# Fitting a minibinder to a Carsonella methyltransferase

The surface this binder covered was a patchwork of short helices, strands and loops, where leucines, isoleucines and phenylalanines lay among many lysines. It belonged to a putative TrmH-family RNA methyltransferase from Carsonella ruddii, and the sequence used may be just one domain of that protein.

Target sequence: MFFLNKFFFLKILNKKKISFKKKFFVVLYFLTNYGNILSCIRTCFIFNIYCIIKKKINESFINFNNFLKINKIYFFLKNNKKNYLLISLSINSFLSILNFNLKKKTIILIGNEKKSLNKKFFLLSDIILKIKTYCKKSLNVNVVNGICLFKLLKYDL

The 66-residue starting binder: DDDDDDDDELDELLDSDSDFLSSKSFKKKLSKVSKYRRKKYKEYFGPNGERYFELNAKLLKKLFKQ

A model of the two together, with the target as the first chain:
């Protein structure tokens, strides 16, 4: 039973590419607040989406099972760029998520920019988008997650 | 047991880039990455893809100059 979740996705070699049938994954990077982690996982669960979290996250507080723990997230993303479009978010981007239409398998990297997301992830990303707002204040990370899921998944219904 | 941030930095060093010592090799690597991104923007945004790629390039320059 637990082999099914971990064997097909994490597995034996963390560097292996994802062979999961789902077209869309969320990667939660730089989340240290368990409230934010739980709410993001719950939102993903409601949208029937698996999310990827760091292996060091203590999962005993997580009541949902739609997540995979990955140890080396940067390397995992790098190894999957051929098969997955990697999207990240920045409030400084010139490109709104509203102008983007999902066309193939996608990984979206969600993290709190105020907590110094390493610039290497922006360099690794294929496309950097923003959520347009009337002011420059950042949205809560789970609000960002919900907007992205709602916008991007509407084309897969 | 490993910190993901520490591992990410080490992986970046090990994966990179003895090529950073060579200006010509670095320019080739950067050119290949830019070409791939330009293609992705055209694929996803159509005729506007070239302009959107240039805007993304401006963002990256801003981020890495700070």
């Amino acid at each position: 039973m637990f082999f099914l979740n971990k064997f097909f996705f994490l597995k034996i070699l963390n560097k292996k590419k994802i062979s999961f049938k789902k077209k869309f994954f969320v990667v939660l990077y730089f989340l240290t607040n368990y409230g934010n982690i739980l709410s993001c996982i719950r939102t993903c669960f409601i949208f029937n989406i698996y999310c990827i979290i760091k292996k060091k996250i203590n999962e005993s507080f997580i009541n949902f099972n739609n997540f995979l723990k990955i140890n080396k997230i940067y390397f995992f993303l790098k190894n999957n760029k051929k098969n997955y479009l990697l999207i990240s978010l920045s409030i400084n981007s010139f490109l709104s998520i509203l102008n983007f239409n999902l066309k193939k398998k996608t990984i979206i990297l969600i993290g709190n920019e105020k907590k110094s997301l390493n610039k290497k992830f922006f360099l690794l990303s294929d496309i950097i988008l923003k959520i347009k707002t009337y002011c420059k204040k950042s949205l809560n990370v789970n609000v960002v997650n919900g907007i992205c899921l709602f916008k991007l998944l509407k084309y897969d219904l | 047991d490993d910190d993901d941030d520490d591992d990410d930095e080490l992986d970046e060093l090990l994966d990179s880039d003895s090529d950073f010592l060579s200006s010509k090799s670095f320019k080739k690597k950067l050119s290949k990455v830019s070409k791939y991104r330009r293609k992705k923007y055209k694929e996803y945004f159509g005729p506007n893809g070239e302009r959107y790629f240039e805007l993304n390039a401006k963002l990256l320059k801003k981020l890495f100059k700070q």

Every structure and binding effect here was computed, so however plausible, each remains an unmeasured prediction. In each round, a script made one or more swaps in the template, meaning the best binder up to that point.

## The second helix and its surroundings

Round 1 introduced Y41L, and predicted binding was far stronger. The starting design had no reliable placement on the target, whereas the variant docked with Leu41, in its second helix, against target Ile127. A compact hydrophobic side chain probably suited this strand residue better than a bulky, polar-tipped ring. The variant became the template.

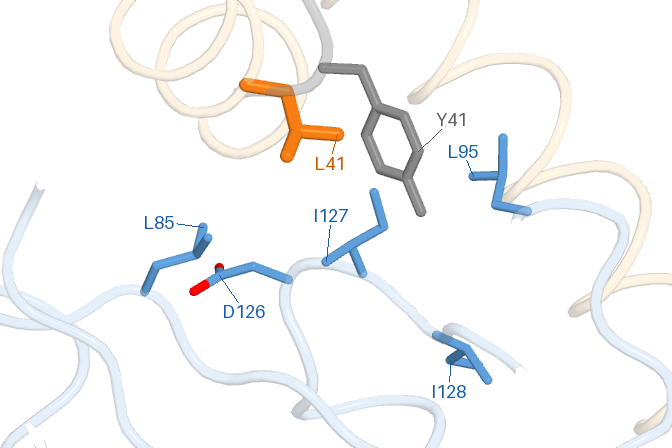
Y41L near target Leu85, Leu95 and Ile127, with the old side chain gray, the new one orange and target residues blue. Throughout, dashed lines are the polar contacts of just the one model drawn; the text counts only contacts that most of the models share.

Round 2 combined L14Y, Y44Q and F45V, and the modelled interface deteriorated sharply, leaving no dependable docking. Binder Leu14 had lacked a regular partner, but Tyr44 had rested on target Leu85 and Lys104 and hydrogen-bonded to Thr106 and the Lys104 backbone. Binder Phe45 had lain against target Leu85, Phe100 and Leu102. Stripping both rings may have uncovered this oily patch, though no single swap could be blamed. The template stayed.

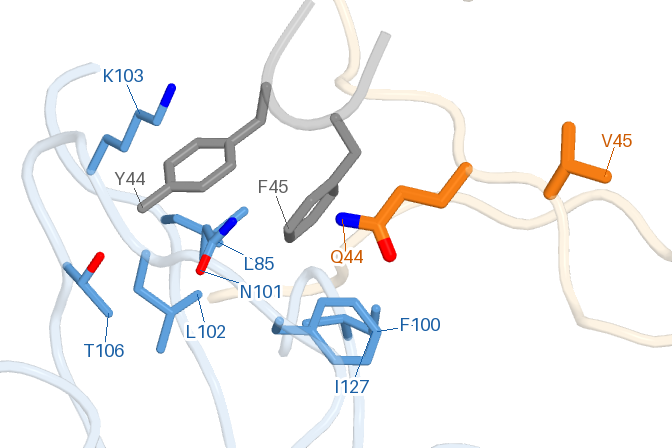
Y44Q and F45V overlaid on the earlier pose, near target Leu85, Phe100 and Leu102.

In round 3, D15A was predicted to be neutral. Neither side chain at this binder loop position held on to the target, so the charge seemed dispensable in this pose. The template kept its aspartate.

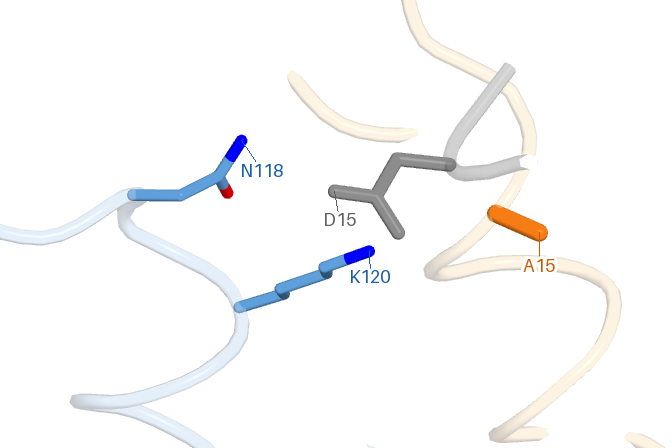
D15A with target Asn118 and Lys120.

Round 4 brought D15L, L41W and Y52F, which together were predicted to be severely deleterious and were dropped. No convincing complex formed. Binder Asp15 had been free, Leu41 had touched target Ile127, and Tyr52, in the third helix, had leaned on target Leu95 and Phe100. Crowding by tryptophan would fit the earlier preference for leucine over tyrosine at 41, but the other swaps might also have contributed.

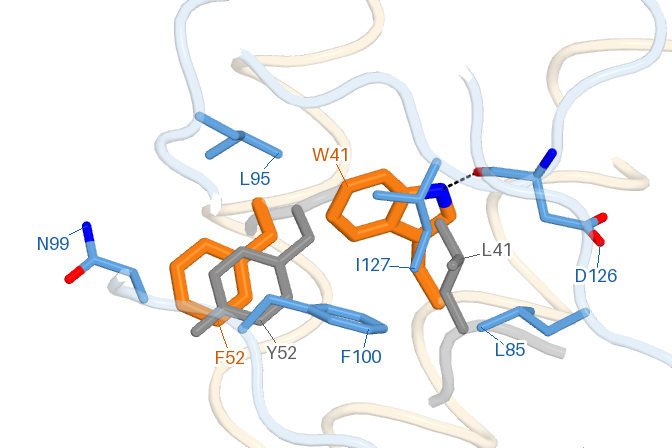
L41W and Y52F among target Leu95, Phe100 and Ile127.

L21P, in round 5, left predicted binding essentially unchanged and was not adopted. This binder loop residue had no lasting target contact before or after, which may explain why it tolerated proline's restricted backbone.

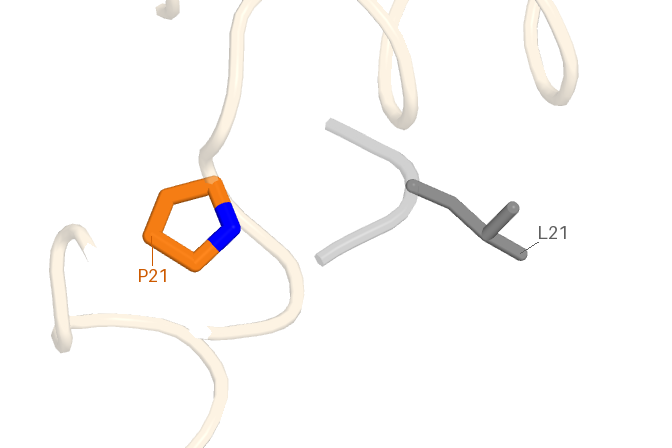
L21P, with the old binder overlaid on the new pose and no target residue close enough to draw.

## The third helix and the wider interface

Round 6 made the swap F64Q, and the modelled interaction got stronger. Phe64, in the binder's third helix, had sat against target Lys119 and Leu123, while glutamine made no persistent contact. The binder shifted, bringing its Phe26 onto Lys119 and its Leu30 onto Leu123, and its Arg37 left the like charge of target Lys81. Giving up the ring apparently let the second helix settle more favorably. This became the template.

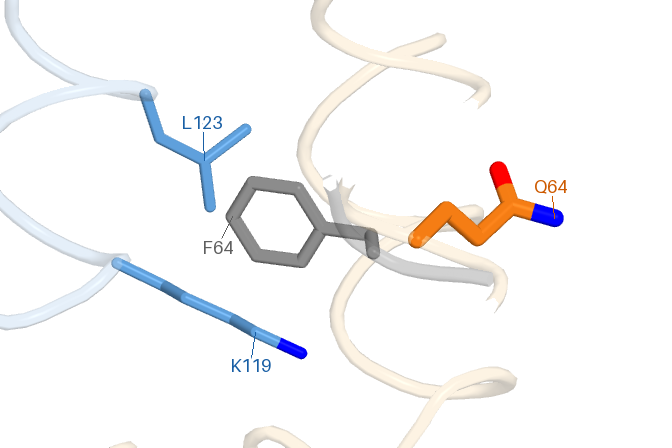
F64Q beside target Lys119 and Leu123.

Round 7's L59F was predicted to be neutral. Binder Leu59 had nestled among target Asn92, Ser93, Phe94 and Ile128, and phenylalanine also reached Ser90 and Phe122. Elsewhere, binder Asn56 gained a hydrogen bond to the target Asp126 backbone and binder Leu63 met target Lys119, while binder Phe45 left target Leu102. The site evidently had room for a ring without rewarding it, and leucine stayed.

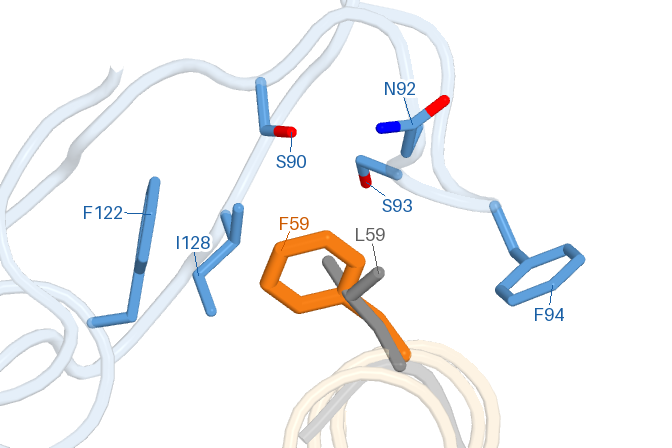
L59F among target Asn92, Phe94, Phe122 and Ile128.

With D11N in round 8, predicted binding hardly moved, so the template stood. Asp11, in the binder's first helix, had formed a salt bridge with target Lys54 and touched Lys72, whereas asparagine only grazed target Tyr74. The ion pair was presumably worth little, as is common where water competes.

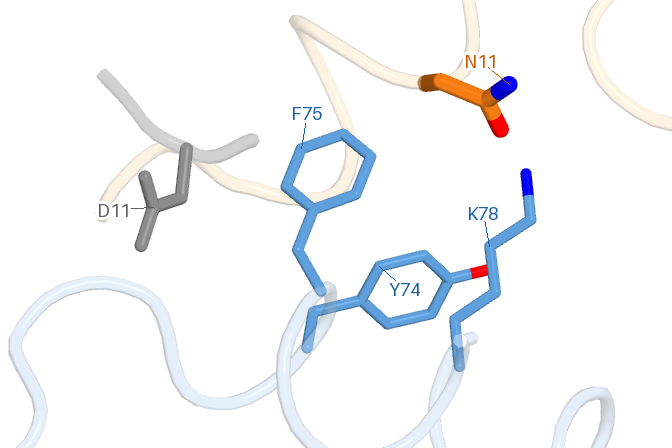
D11N near target Tyr74 and Phe75, with the old binder overlaid on the new pose.

Round 9 grouped K29E, L30F and L63E, and predicted binding was weaker. Binder positions 29 and 30 both stayed on target Leu123. Glu63 kept its backbone hydrogen bond to target Lys119, but traded leucine's contact with Phe122 for a hydrogen bond to Asn92. Binder Arg37 bonded to the target Leu124 backbone yet approached Lys81 again, and binder Phe26 and Lys62 lost their partners. Reduced hydrophobic contact was one plausible cause. None of these swaps was kept.

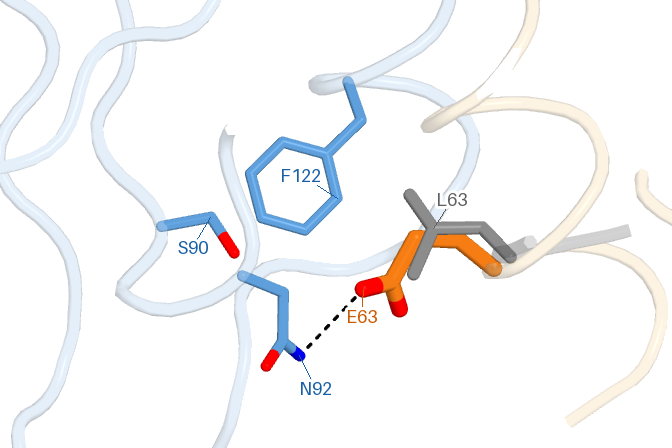
L63E near target Ser90, Asn92 and Phe122.

## Around target Asp126

Round 10 tried R37Y, L55V and L63I, and the modelled interaction got much weaker, with no settled binding position. Binder Arg37 had lain against target Asp126 and hydrogen-bonded to the backbone of Leu123 and Ser125, an arrangement tyrosine could hardly copy. Binder Leu55 had covered target Phe94 and Leu95, and binder Leu63 had met target Phe122. Their beta-branched replacements suit helices less well, so any of the swaps might have hurt. The template was retained.

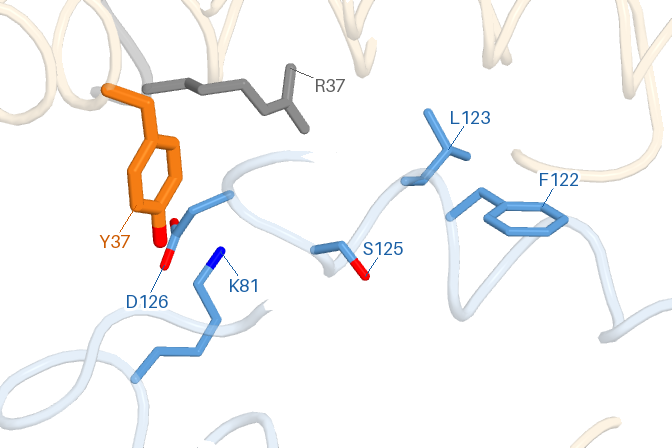
R37Y overlaid on the earlier pose, near target Leu123, Ser125 and Asp126.

K40Y, alone in round 11, was predicted to weaken binding greatly and was rejected. Lys40, in the binder's second helix, had formed a salt bridge with target Asp126 and hydrogen bonds to the backbone of Lys81 and Tyr84. With tyrosine there, the design no longer docked reliably. A flexible, positively charged side chain could satisfy the acid and the backbone oxygens together, which a rigid neutral ring probably could not.

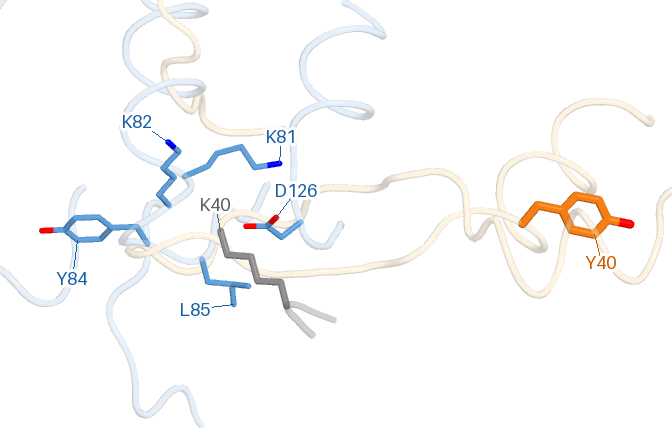
K40Y overlaid on the earlier pose, near target Lys81, Tyr84 and Asp126.

In round 12 came E12G, L14V and R37F, and predicted binding was again far weaker, with no credible complex. Binder Glu12 and Leu14 had no regular target partners, although glycine and valine could have loosened the first helix. Phenylalanine could not supply Arg37's hydrogen bonds to the target backbone. Both aromatic replacements at 37 had now fared badly, though neither was tested alone. The template was unchanged.

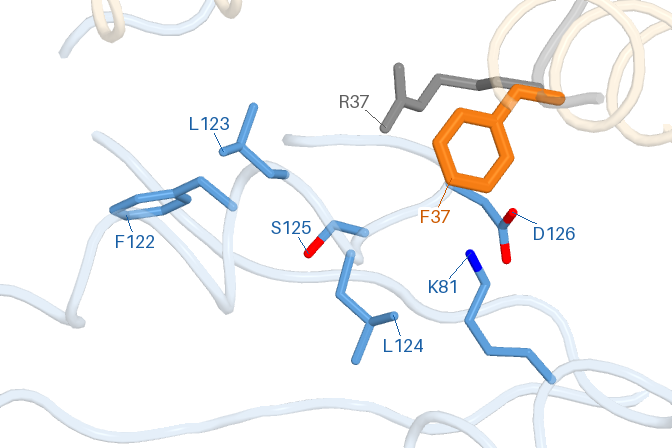
R37F beside target Leu123, Ser125 and Asp126.

## The edges of the interface

Round 13's F45Y was predicted to be neutral and was set aside. The binder's ring stayed on target Leu85 and Phe100, exchanged Leu102 for Lys103, and added hydrogen bonds to the backbone of Asn101 and Lys103. As the pose moved, binder Asn56 also bonded to the target Asp126 backbone. The new bonds may simply have repaid the cost of taking polar groups out of water.

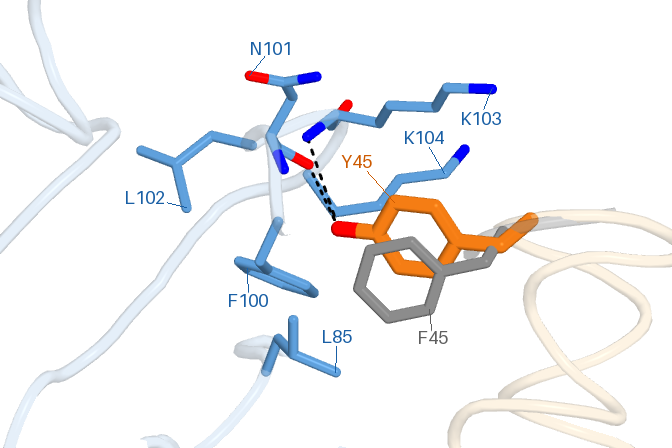
F45Y among target Leu85, Phe100, Asn101 and Lys103.

After E12M in round 14, the modelled interaction was about as strong as before. Binder Glu12 had been unengaged, and methionine merely brushed target Phe75, while the backbone of binder Ser16 gained a hydrogen bond to target Lys120. Such glancing hydrophobic contact probably buried too little to matter, and the swap was not carried forward.

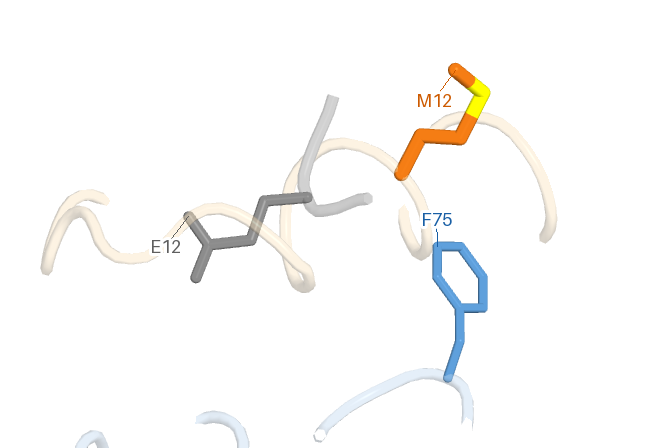
E12M near target Phe75, with the old binder overlaid on the new pose.

Round 15 joined D1S, F20E and Y44I, and the modelled interface improved. Binder position 1 remained free, Glu20 skimmed target Leu117 and Asn118, and Ile44 kept tyrosine's contact with target Lys104 but not Leu85. The binder moved, and its Phe45 left target Leu102. Its Ser16 backbone bonded to target Lys120, and its Asp17 gained a salt bridge with target Lys54 and contact with Lys72. Better seating of this acidic loop among lysines may explain the gain, though no swap could be credited individually. The trio entered the template.

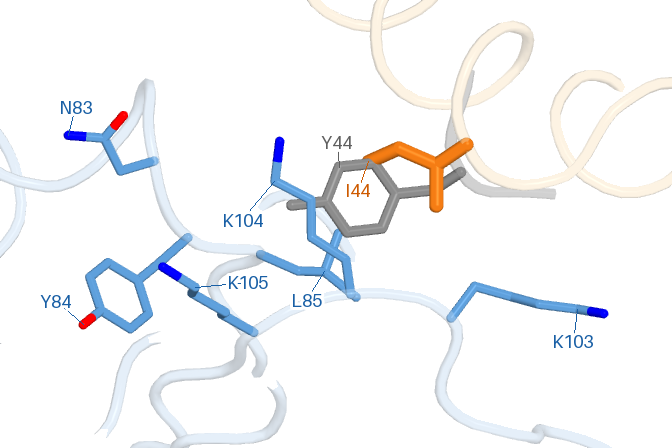
Y44I near target Leu85, Lys103 and Lys104.

## The acidic loop and the helical contacts

Round 16 applied D15R, E20A and L59M, a set predicted to be deleterious and not kept. Binder Asp15 by now had a salt bridge with target Lys54, which arginine lost, and Ala20 no longer reached the target. Met59 held target Asn92, Phe94 and Ile128 but not Ser93. The pose shifted, undoing the recent gains at binder Ser16 and Asp17. Since alanine at 15 had been tolerated earlier, the trouble may have been a broader loss of negative charge facing the lysines.

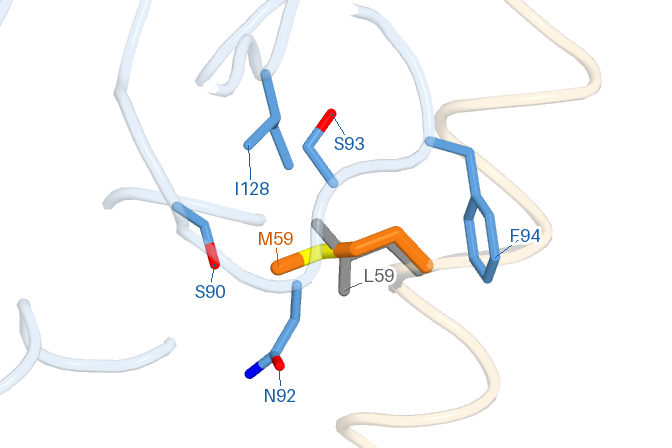
L59M among target Asn92, Ser93, Phe94 and Ile128.

Round 17 tested K62G, and the modelled interaction got weaker, so lysine stayed. Binder Lys62 had lain against target Phe94, probably through its hydrocarbon stem. Glycine offered no such surface and may also have softened the third helix. Binder Asp17 lost its hold on target Lys72 and Ile73 too, a distant effect the local contacts did not explain.

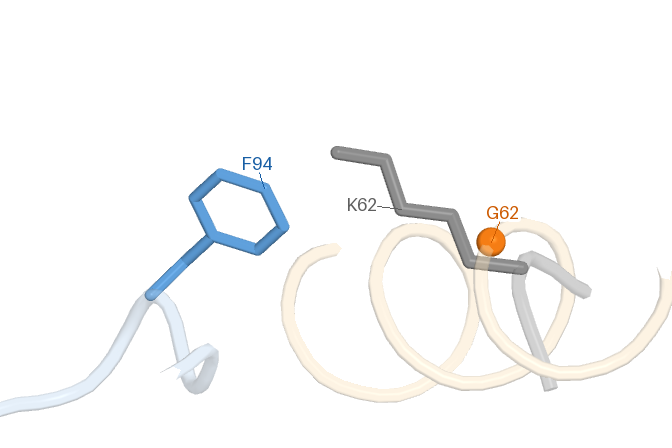
K62G beside target Phe94.

D11R, K40Y and L63V, in round 18, were predicted to weaken binding drastically and were discarded. No trustworthy pose remained. Binder Asp11 had only skimmed target Asn71, while Leu63 had touched target Phe122 and Lys40 had paired with target Asp126. K40Y alone had already undone docking, so this result said little about the other swaps.

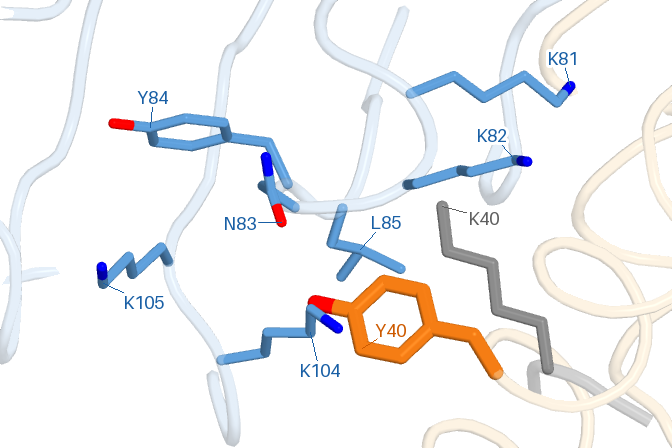
K40Y overlaid on the earlier pose, near target Lys81, Tyr84 and Leu85.

Round 19 combined L14K, Y36R and Y52D, and the modelled interface deteriorated badly, again without reliable docking. Binder Leu14 and Tyr36 had rested on target Lys72 and Lys81 respectively, so both swaps risked charge repulsion. Aspartate at 52 removed a ring from target Leu95, Phe100 and Ile127. Each was a plausible liability, and the template stayed.

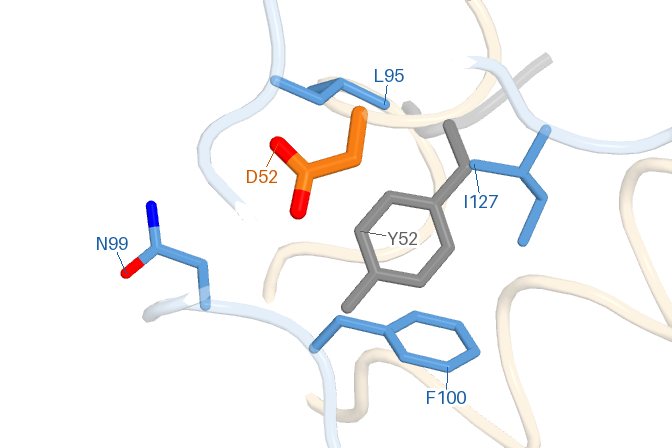
Y52D near target Leu95, Phe100 and Ile127.

## What the target asked of a binder

The best design overall came from round 15 and carried D1S, F20E, Y41L, Y44I and F64Q. Its predicted binding was far stronger than the start's, with a confidently modelled interface.

Final sequence: SDDDDDDDELDELLDSDSDELSSKSFKKKLSKVSKYRRKKLKEIFGPNGERYFELNAKLLKKLQKQ

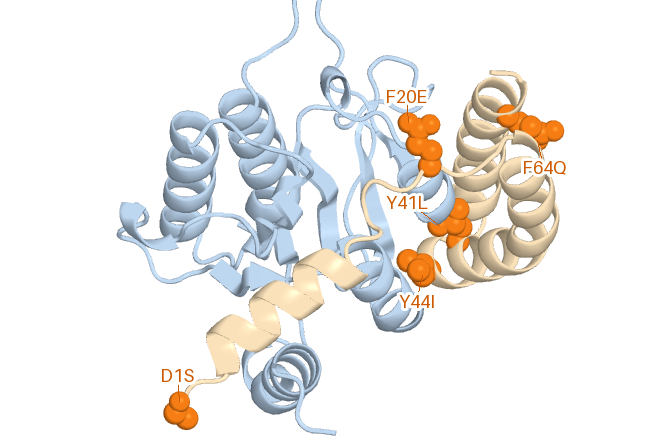
The final complex, with the target pale blue, the binder pale orange and side chains that differ from the start as orange spheres.

The predictions favored a hydrophobic center: leucine at binder position 41 against target Ile127, and aromatic rings at 45 and 52 over target Leu85, Leu95 and Phe100. Binder Leu55, leucine or phenylalanine at 59, and the stem of Lys62 covered target Phe94. Binder Leu63 met target Phe122, while Phe26 and Leu30 covered target Leu123, helped by glutamine in place of a ring at 64.

Charge was favored where it complemented the target. Binder Lys40, and less certainly Arg37, suited target Asp126 and the nearby backbone oxygens, while the binder's acidic loop around Asp17 suited target Lys54 and its neighbors.

The predictions argued most directly against tyrosine at 40 or 41 and glycine at 62. Combined swaps also cautioned against rings at 37, tryptophan at 41, shrinking the rings at 45 and 52, replacing Leu63, and placing positive charges opposite target lysines. Extra contacts alone did not guarantee stronger predicted binding.